A tryptophan on a strand of this SH3 domain-containing protein from Alphaproteobacteria touches more of the starting binder than any other target residue. Around it lie further tryptophans, several acidic side chains and an arginine.

The target sequence: MTRRIVIADHAAIYPDPVRVERGAVLVLDGREDIWDGHRWLWATDPEGRAGWVPDTLISPEDTPPRALRRYSALELTCRAGELLELVDATHGWGWCRSATGAEGWLPLRNLGLPPDT

The starting design, a helical minibinder of 93 residues: RSVEEVIAGMSPPARDAAAQLMAIAEGEITEEQEEAILARLAEAWEEEGTSAAVVRKMRELVDEDPEAFEGFSEEEMEELRELLEELERRARQ

Folding the sequences together gives this model.
């Protein structure tokens, strides 16, 4: 079941988040952060947008590092009570789609199961 | 400098932790939700110490640059300070 209800508001704060296609070069400057065993890397995409990405976006053996898949760091601004479709999840965040078609990440802890699920 | 500028440099999980602490201070959640959040963050602190960096950064702002928290009342700032102290106490257990 992929339906979720937002149980706490989330606001996107980055105006121009990282966005890459599969195979795009990512420039890493060595910054990383680890939370609950999940590693995040500071990366700059080919258009010069910088931000944190999950470590699973790249292979540590690639030189230069390249995106293993299409990825966007876009976050979804939403309010408690909204119904969303959970499309993907990684590193404690879920990529969701709203009824209006807006998409983006928000923390999984901001999501609950809707009534009657 | 604003709290938003400070947290924009944090990793996604660190920003999420800061947002949860601010939501508690603003009274936007229930006491049951507050307890769950504090317990979860204290466990993260004990396991890796990474939530300690968030608490430390937030304490610096509260103590040294409280104007960074635009829109917070004096009462909400005091609540935030007390939450940060409570987290520190739990992490030492």
């Amino acid at each position: 079941m992929t339906r979720r209800i937002v149980i706490a508001d989330h606001a996107a704060i980055y105006p121009d988040p990282v966005r890459v296609e599969r195979g795009a070069v990512l420039v890493l400057d060595g910054r990383e952060d680890i939370w609950d065993g999940h590693r995040w890397l500071w990366a700059t995409d080919p258009e010069g947008r910088a931000g944190w990405v999950p470590d699973t976006l790249i292979s540590p053996e690639d030189t230069p590092p390249r995106a293993l898949r299409r990825y966007s760091a876009l976050e979804l601004t939403c309010r408690a009570g909204e119904l969303l479709e959970l499309v993907d999840a990684t590193h404690g965040w879920g990529w969701c789609r709203s009824a209006t078609g807006a998409e983006g990440w928000l923390p999984l802890r901001n999501l609950g199961l809707p009534p009657d699920t | 400098r604003s709290v938003e500028e400070v947290i924009a440099g944090m990793s996604p999980p660190a920003r999420d932790a800061a947002a949860q602490l601010m939501a508690i201070a603003e009274g936007e959640i229930t006491e049951e939700q507050e307890e769950a959040i504090l317990a979860r963050l204290a466990e993260a602190w004990e396991e890796e110490g990474t939530s300690a960096a968030v608490v430390r950064k937030m304490r610096e702002l509260v103590d040294e640059d409280p104007e960074a928290f635009e829109g917070f009342s004096e009462e909400e700032m005091e609540e935030l300070r007390e939450l940060l102290e409570e987290l520190e106490r739990r992490a030492r257990q």

All structures and binding outcomes here are computed predictions, not measurements.

That tryptophan, target Trp35, initially meets binder helices 2 and 4. Binder Pro12 nestles against target Trp40, Trp52 and Trp93, while binder Arg15 and Asp16 form salt bridges with target Glu75 and Arg109, respectively. Each candidate is built from, and compared with, the best design so far: the parent sequence.

## Positions 36 and 50

What does A36E+T50S do? Predicted binding is stronger, and both mutations carry forward. Binder position 36, in helix 3, makes no lasting target contact before or after, and loop residue 50 rests against target Trp35 as either threonine or serine. The contacts don't explain the gain.

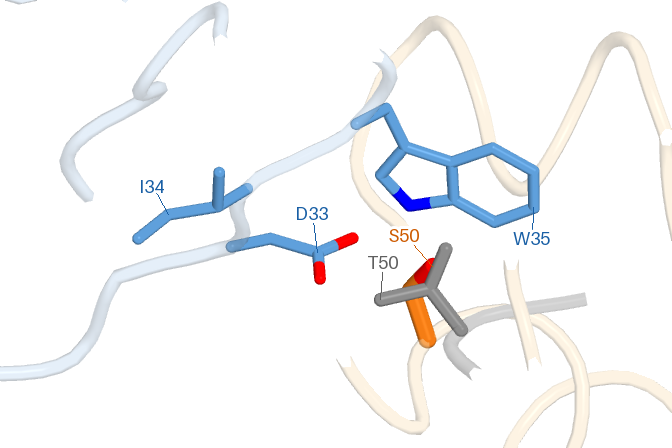
T50S beside target Asp33, Ile34 and Trp35, with the old side chain gray, the new one orange and the target's residues blue. Throughout, dashed lines are the polar contacts of just the one model drawn; the text goes by what most predictions agree on, which may be fewer bonds.

## Positions 19 and 48

Does A19M+E48D help? It scores about level with the parent sequence, which stays. Binder position 19 loses only a glancing touch with target Arg109. In helix 3, the shorter Asp48 trades packing against target Ile34 for a hydrogen bond to the backbone of target Asp36, perhaps an even exchange.

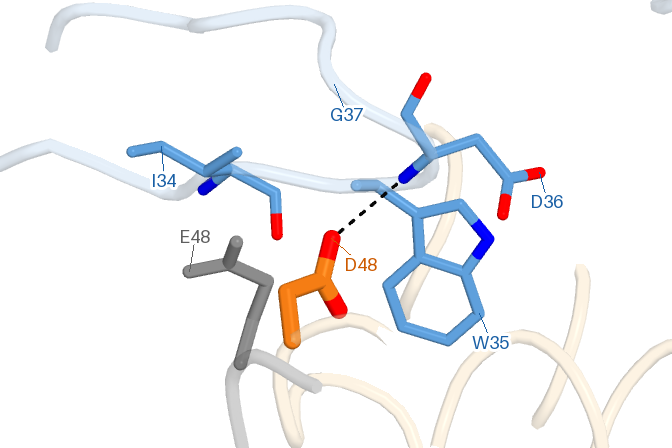
E48D near target Ile34 and Asp36.

## Positions 11, 17 and 50

How does S11Y+A17M+S50M fare? It scores far below the parent sequence, with no reliable placement on the target. In the parent, loop residue Ser11 hydrogen-bonds to target Asp33 and lies against target Trp52, while binder Ala17 and Ser50 touch target Trp35. All three side chains grow, so crowding is plausible, though no single culprit is isolated.

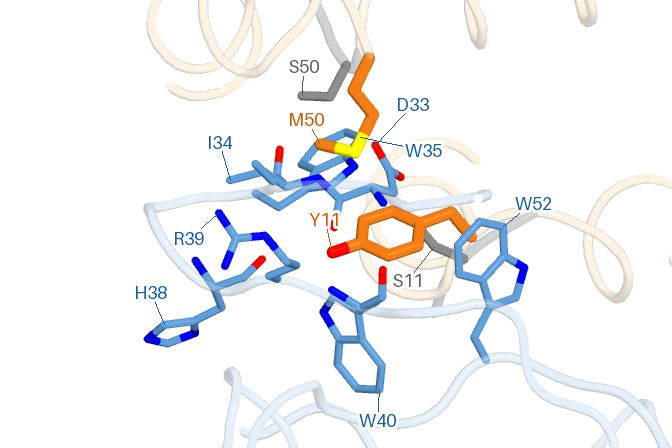
S11Y and S50M laid onto the parent's pose, near target Asp33, Trp35 and Trp52.

## Positions 11 and 51

What about S11R+S51W? Predicted binding is much weaker, and the bound arrangement is uncertain. Arginine might seem a natural partner for target Asp33, but both mutations put bulk where a small serine fitted, against target Trp52 or Trp35. Either could overfill its space.

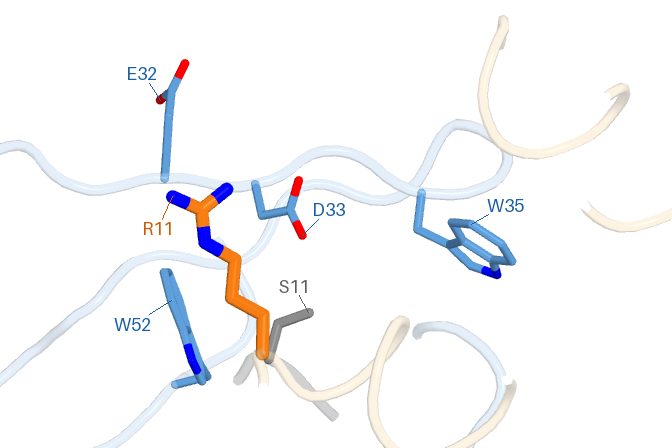
S11R beside target Glu32, Asp33, Trp35 and Trp52.

## Positions 20 and 48

Is Q20S+E48K an improvement? Predicted binding hardly changes, so the parent sequence stands. Binder Ser20 still touches target Arg109, and binder Lys48 swaps packing against target Ile34 for a salt bridge with target Glu32. Packing lost elsewhere, against target Trp35 and Arg109, may offset that attraction.

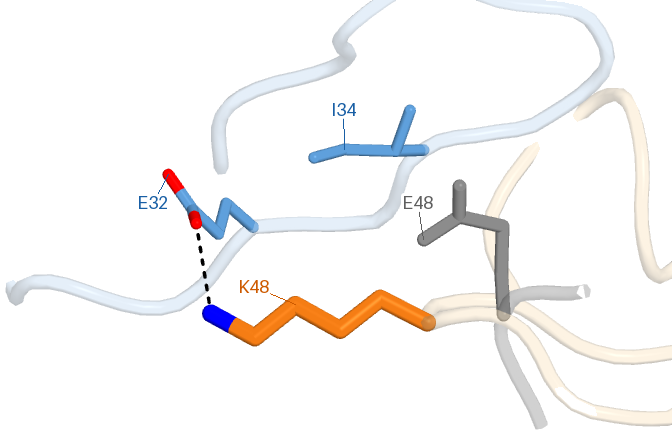
E48K with target Glu32 and Ile34.

## Positions 14, 15 and 41

What follows from A14E+R15K+L41Q? The candidate scores far lower, without a dependable pose. Binder Ala14 and Leu41 had offered nonpolar surfaces to target Trp35, and polar replacements probably suit its ring poorly. Binder Arg15, the partner of target Glu75, changes too, so the cause remains unresolved.

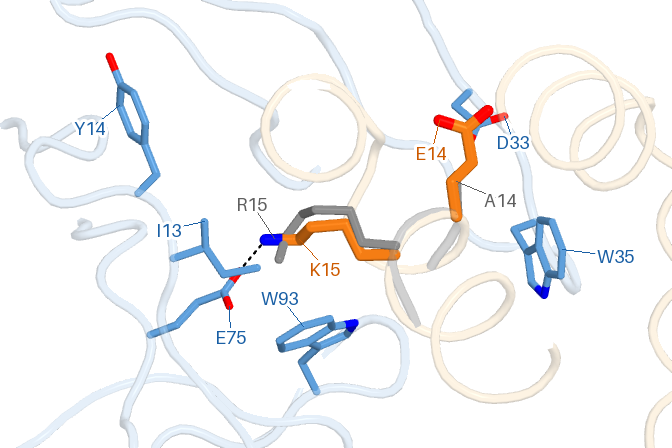
R15K and A14E near target Ile13, Trp35 and Glu75.

## Positions 15 and 50

Does R15A+S50T make a difference? It scores about the same and is not kept. Binder Ala15 gives up the salt bridge to target Glu75, while Thr50 maintains contact with target Trp35. Binder Ile7 now meets target Ile13, possibly compensating. The bridge appears dispensable here.

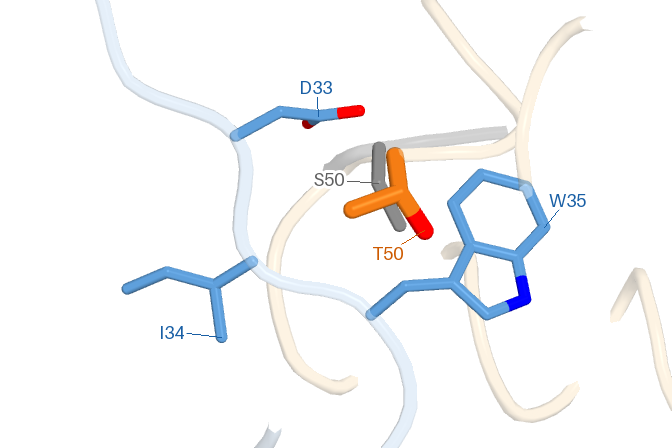
S50T next to target Asp33, Ile34 and Trp35.

## Positions 15, 45 and 51

Where does R15A+W45Y+S51A land? Predicted binding is much stronger, and this becomes the parent sequence. Binder Ala15 and Tyr45 only graze the target. In helix 4, Ala51 stays against target Trp35 and adds a backbone hydrogen bond to target Asp33.

The binder also shifts: target Trp35 leaves binder Ala14 and Ala17 for Val55 in helix 4 and Leu87 and Arg90 in helix 5. These larger side chains may cover the ring better, though no one mutation can claim the credit.

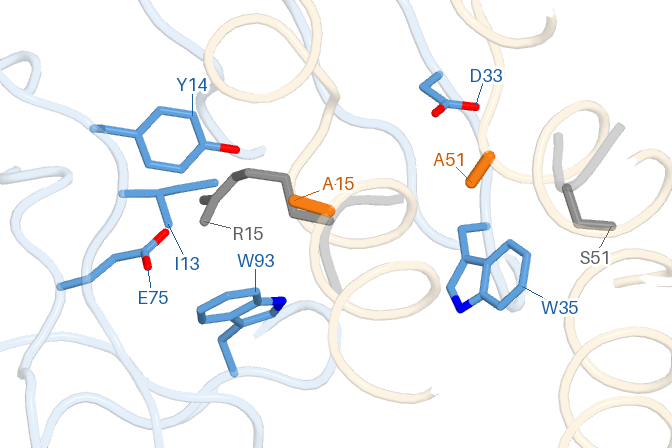
R15A and S51A with target Ile13, Asp33, Trp35 and Glu75.

## Positions 16 and 51

Can D16E+A51R build on that? It scores far below the parent sequence. Binder Glu16 keeps the salt bridge to target Arg109 but no longer packs against it, and Arg51 adds contacts with target Ile34. Binder Arg90 now sits near target Arg109, so repulsion may contribute, but the contacts don't fully explain the drop.

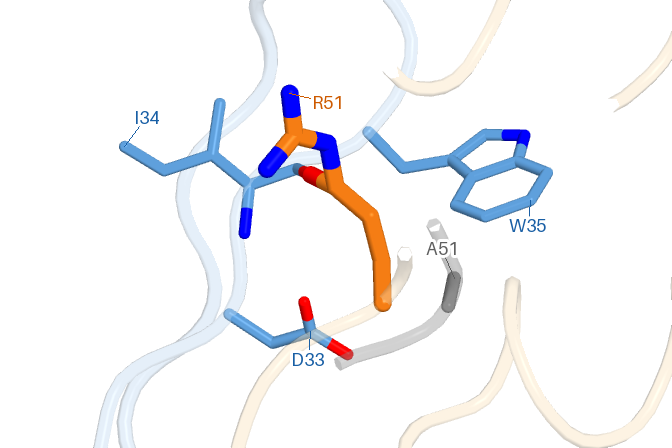
A51R beside target Asp33, Ile34 and Trp35.

## Positions 6 and 51

What does V6I+A51S change? Predicted binding holds steady, and the parent sequence stays. Binder position 6, in helix 1, remains out of regular contact. Ser51 adds a hydrogen bond to target Asp33 without evident benefit, suggesting that either small side chain serves.

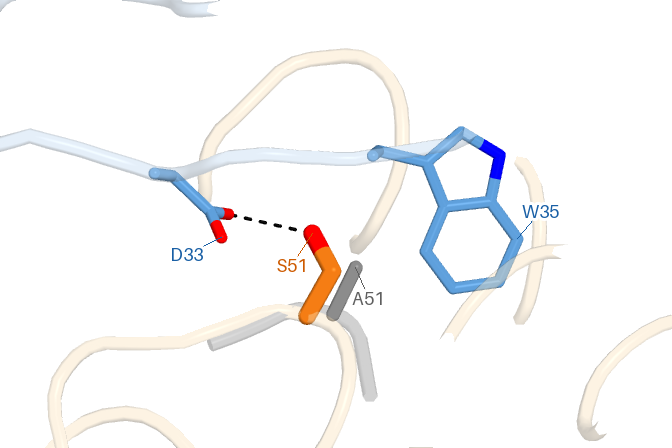
A51S with target Asp33 and Trp35.

## Positions 9, 20 and 50

How about G9M+Q20Y+S50K? Predicted binding is far weaker. Binder positions 9 and 20 keep their contacts, but Lys50 now lies against target Ile34 and Trp35, and the pose moves. Binder Ala51 and Val55 lose their hold on that tryptophan, and Ala51 its bond to target Asp33, which may account for the decline.

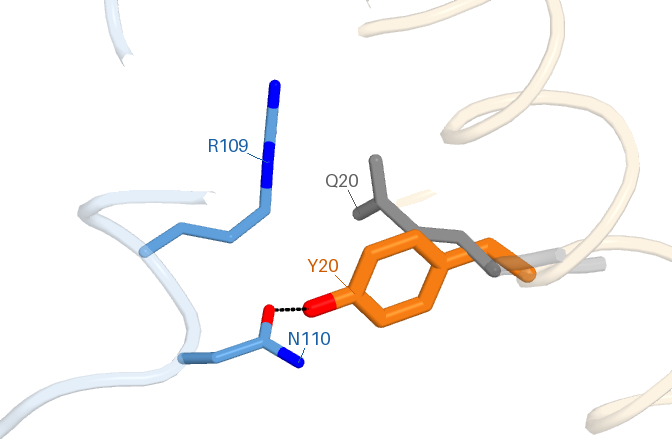
Q20Y near target Arg109 and Asn110.

## Positions 19 and 50

Does A19R+S50T pay off? The pair scores far below the parent sequence. Binder Arg19 gains a salt bridge to target Glu75, and Thr50 a hydrogen bond to target Asp33. However, the binder shifts, taking its Val55 and Leu87 off target Trp35 and bringing its Arg40 near target Arg109. The new polar contacts apparently cannot cover those costs.

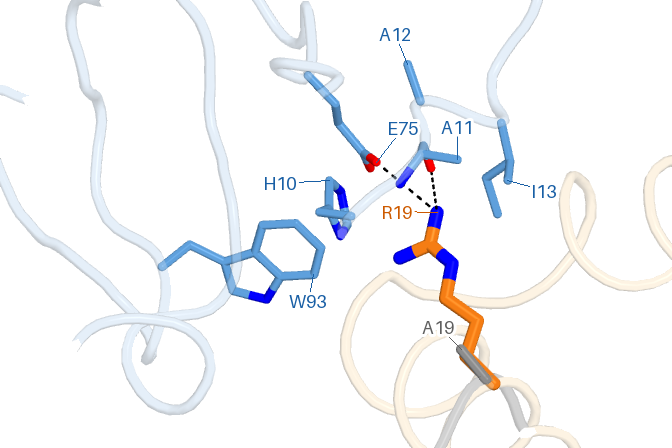
A19R near target Ala11, Ile13 and Glu75.

## Positions 11 and 15

What comes of S11T+A15K? Predicted binding is essentially unchanged, and neither is kept. Binder Thr11 preserves serine's contacts with target Asp33 and Trp52, consistent with a small hydroxyl side chain fitting here. Binder Lys15 pairs with target Glu75, with no clear net gain.

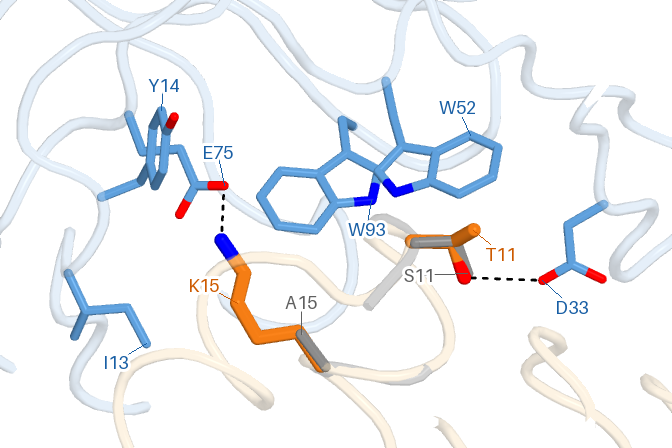
S11T and A15K among target Ile13, Asp33, Trp52 and Glu75.

## Positions 15 and 90

How does A15R+R90E compare? It scores above the parent sequence and replaces it. Restored in helix 2, Arg15 lies against target Ile13 and Tyr14, hydrogen-bonds to the tyrosine and bridges to target Glu75. In helix 5, Glu90 hydrogen-bonds to target Trp35 and, along with binder Glu86, forms a salt bridge to target Arg109. Together these gains seem to outweigh placing Glu90 near the target's negative Asp36.

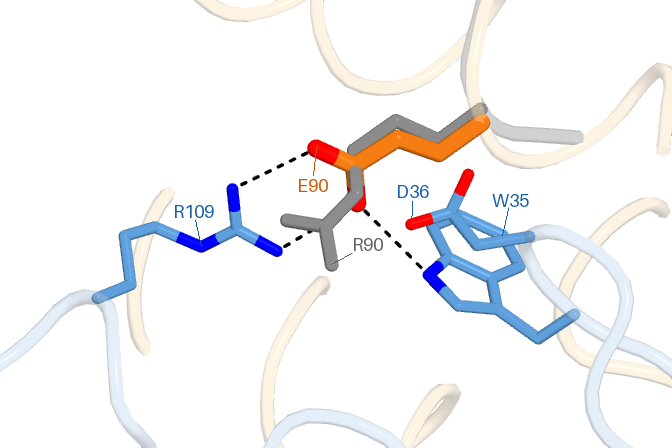
R90E with target Trp35, Asp36 and Arg109.

## Positions 11, 13 and 93

What is the effect of S11Q+P13A+Q93M? Much weaker predicted binding. Binder Gln11 retains serine's contacts, but Ala13 loses proline's packing against target Trp40, and the terminal Met93 leaves target Asp36. Binder Met10 also loses its backbone hydrogen bond to target Trp52. Removing the rigid proline may loosen the start of helix 2, although it is not tested alone.

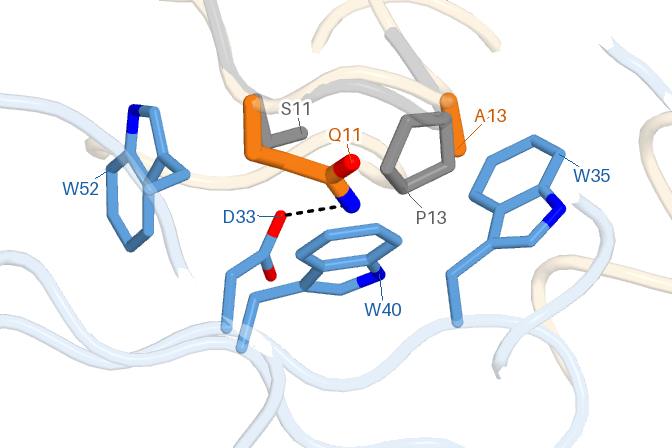
S11Q and P13A beside target Asp33, Trp35, Trp40 and Trp52.

## Positions 16 and 86

Does D16N+E86Q matter? The candidate scores on a par with the parent sequence, which is retained. Turning both binder acids into amides removes their salt bridges to target Arg109, while Asn16 gains contact with target Trp93. Binder Glu90 may supply enough countercharge.

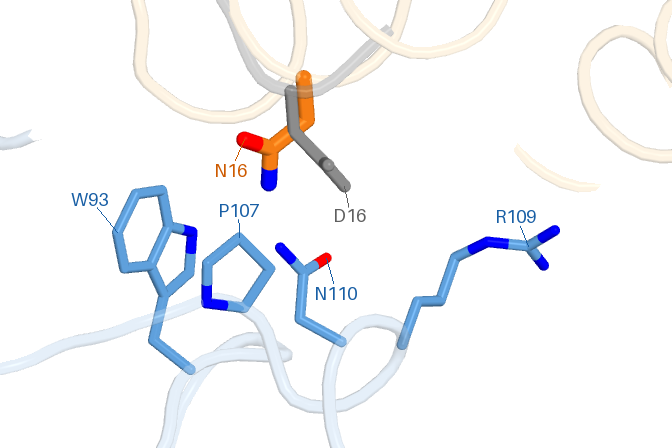
D16N near target Trp93, Pro107 and Arg109.

## What the target wants

The best design comes from the A15R+R90E candidate. It carries A36E+W45Y+T50S+S51A+R90E relative to the start, scores far above it, and has a confidently predicted interface.

Its sequence: RSVEEVIAGMSPPARDAAAQLMAIAEGEITEEQEEEILARLAEAYEEEGSAAAVVRKMRELVDEDPEAFEGFSEEEMEELRELLEELEREARQ

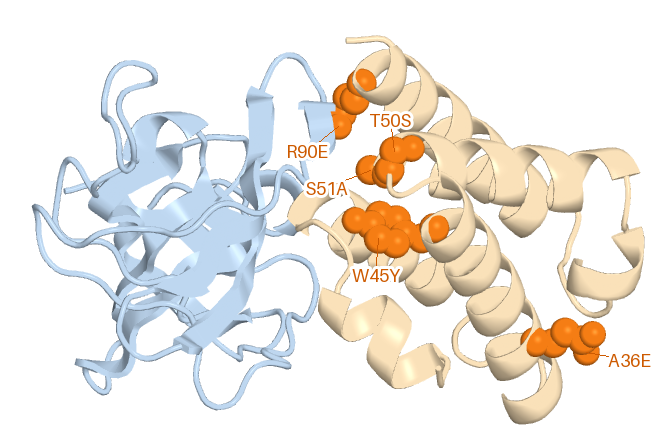
The final complex, with the target pale blue, the binder pale orange and side chains that differ from the start as orange spheres.

The predictions favor nonpolar cover for target Trp35 from binder Val55 and Leu87, with a small alanine or serine at 51. They also favor serine or threonine at binder position 11, and keeping Pro13 against the target's tryptophans alongside Pro12, which is never varied. Arginine at binder position 15 suits target Tyr14 and Glu75, and acidic residues such as binder Glu90 suit target Arg109, though not every salt bridge is needed.

Judging from combined mutations, it is best to avoid bulky side chains at binder positions 11, 50 and 51, positive charge near target Arg109, and new polar contacts that come at the expense of packing around target Trp35.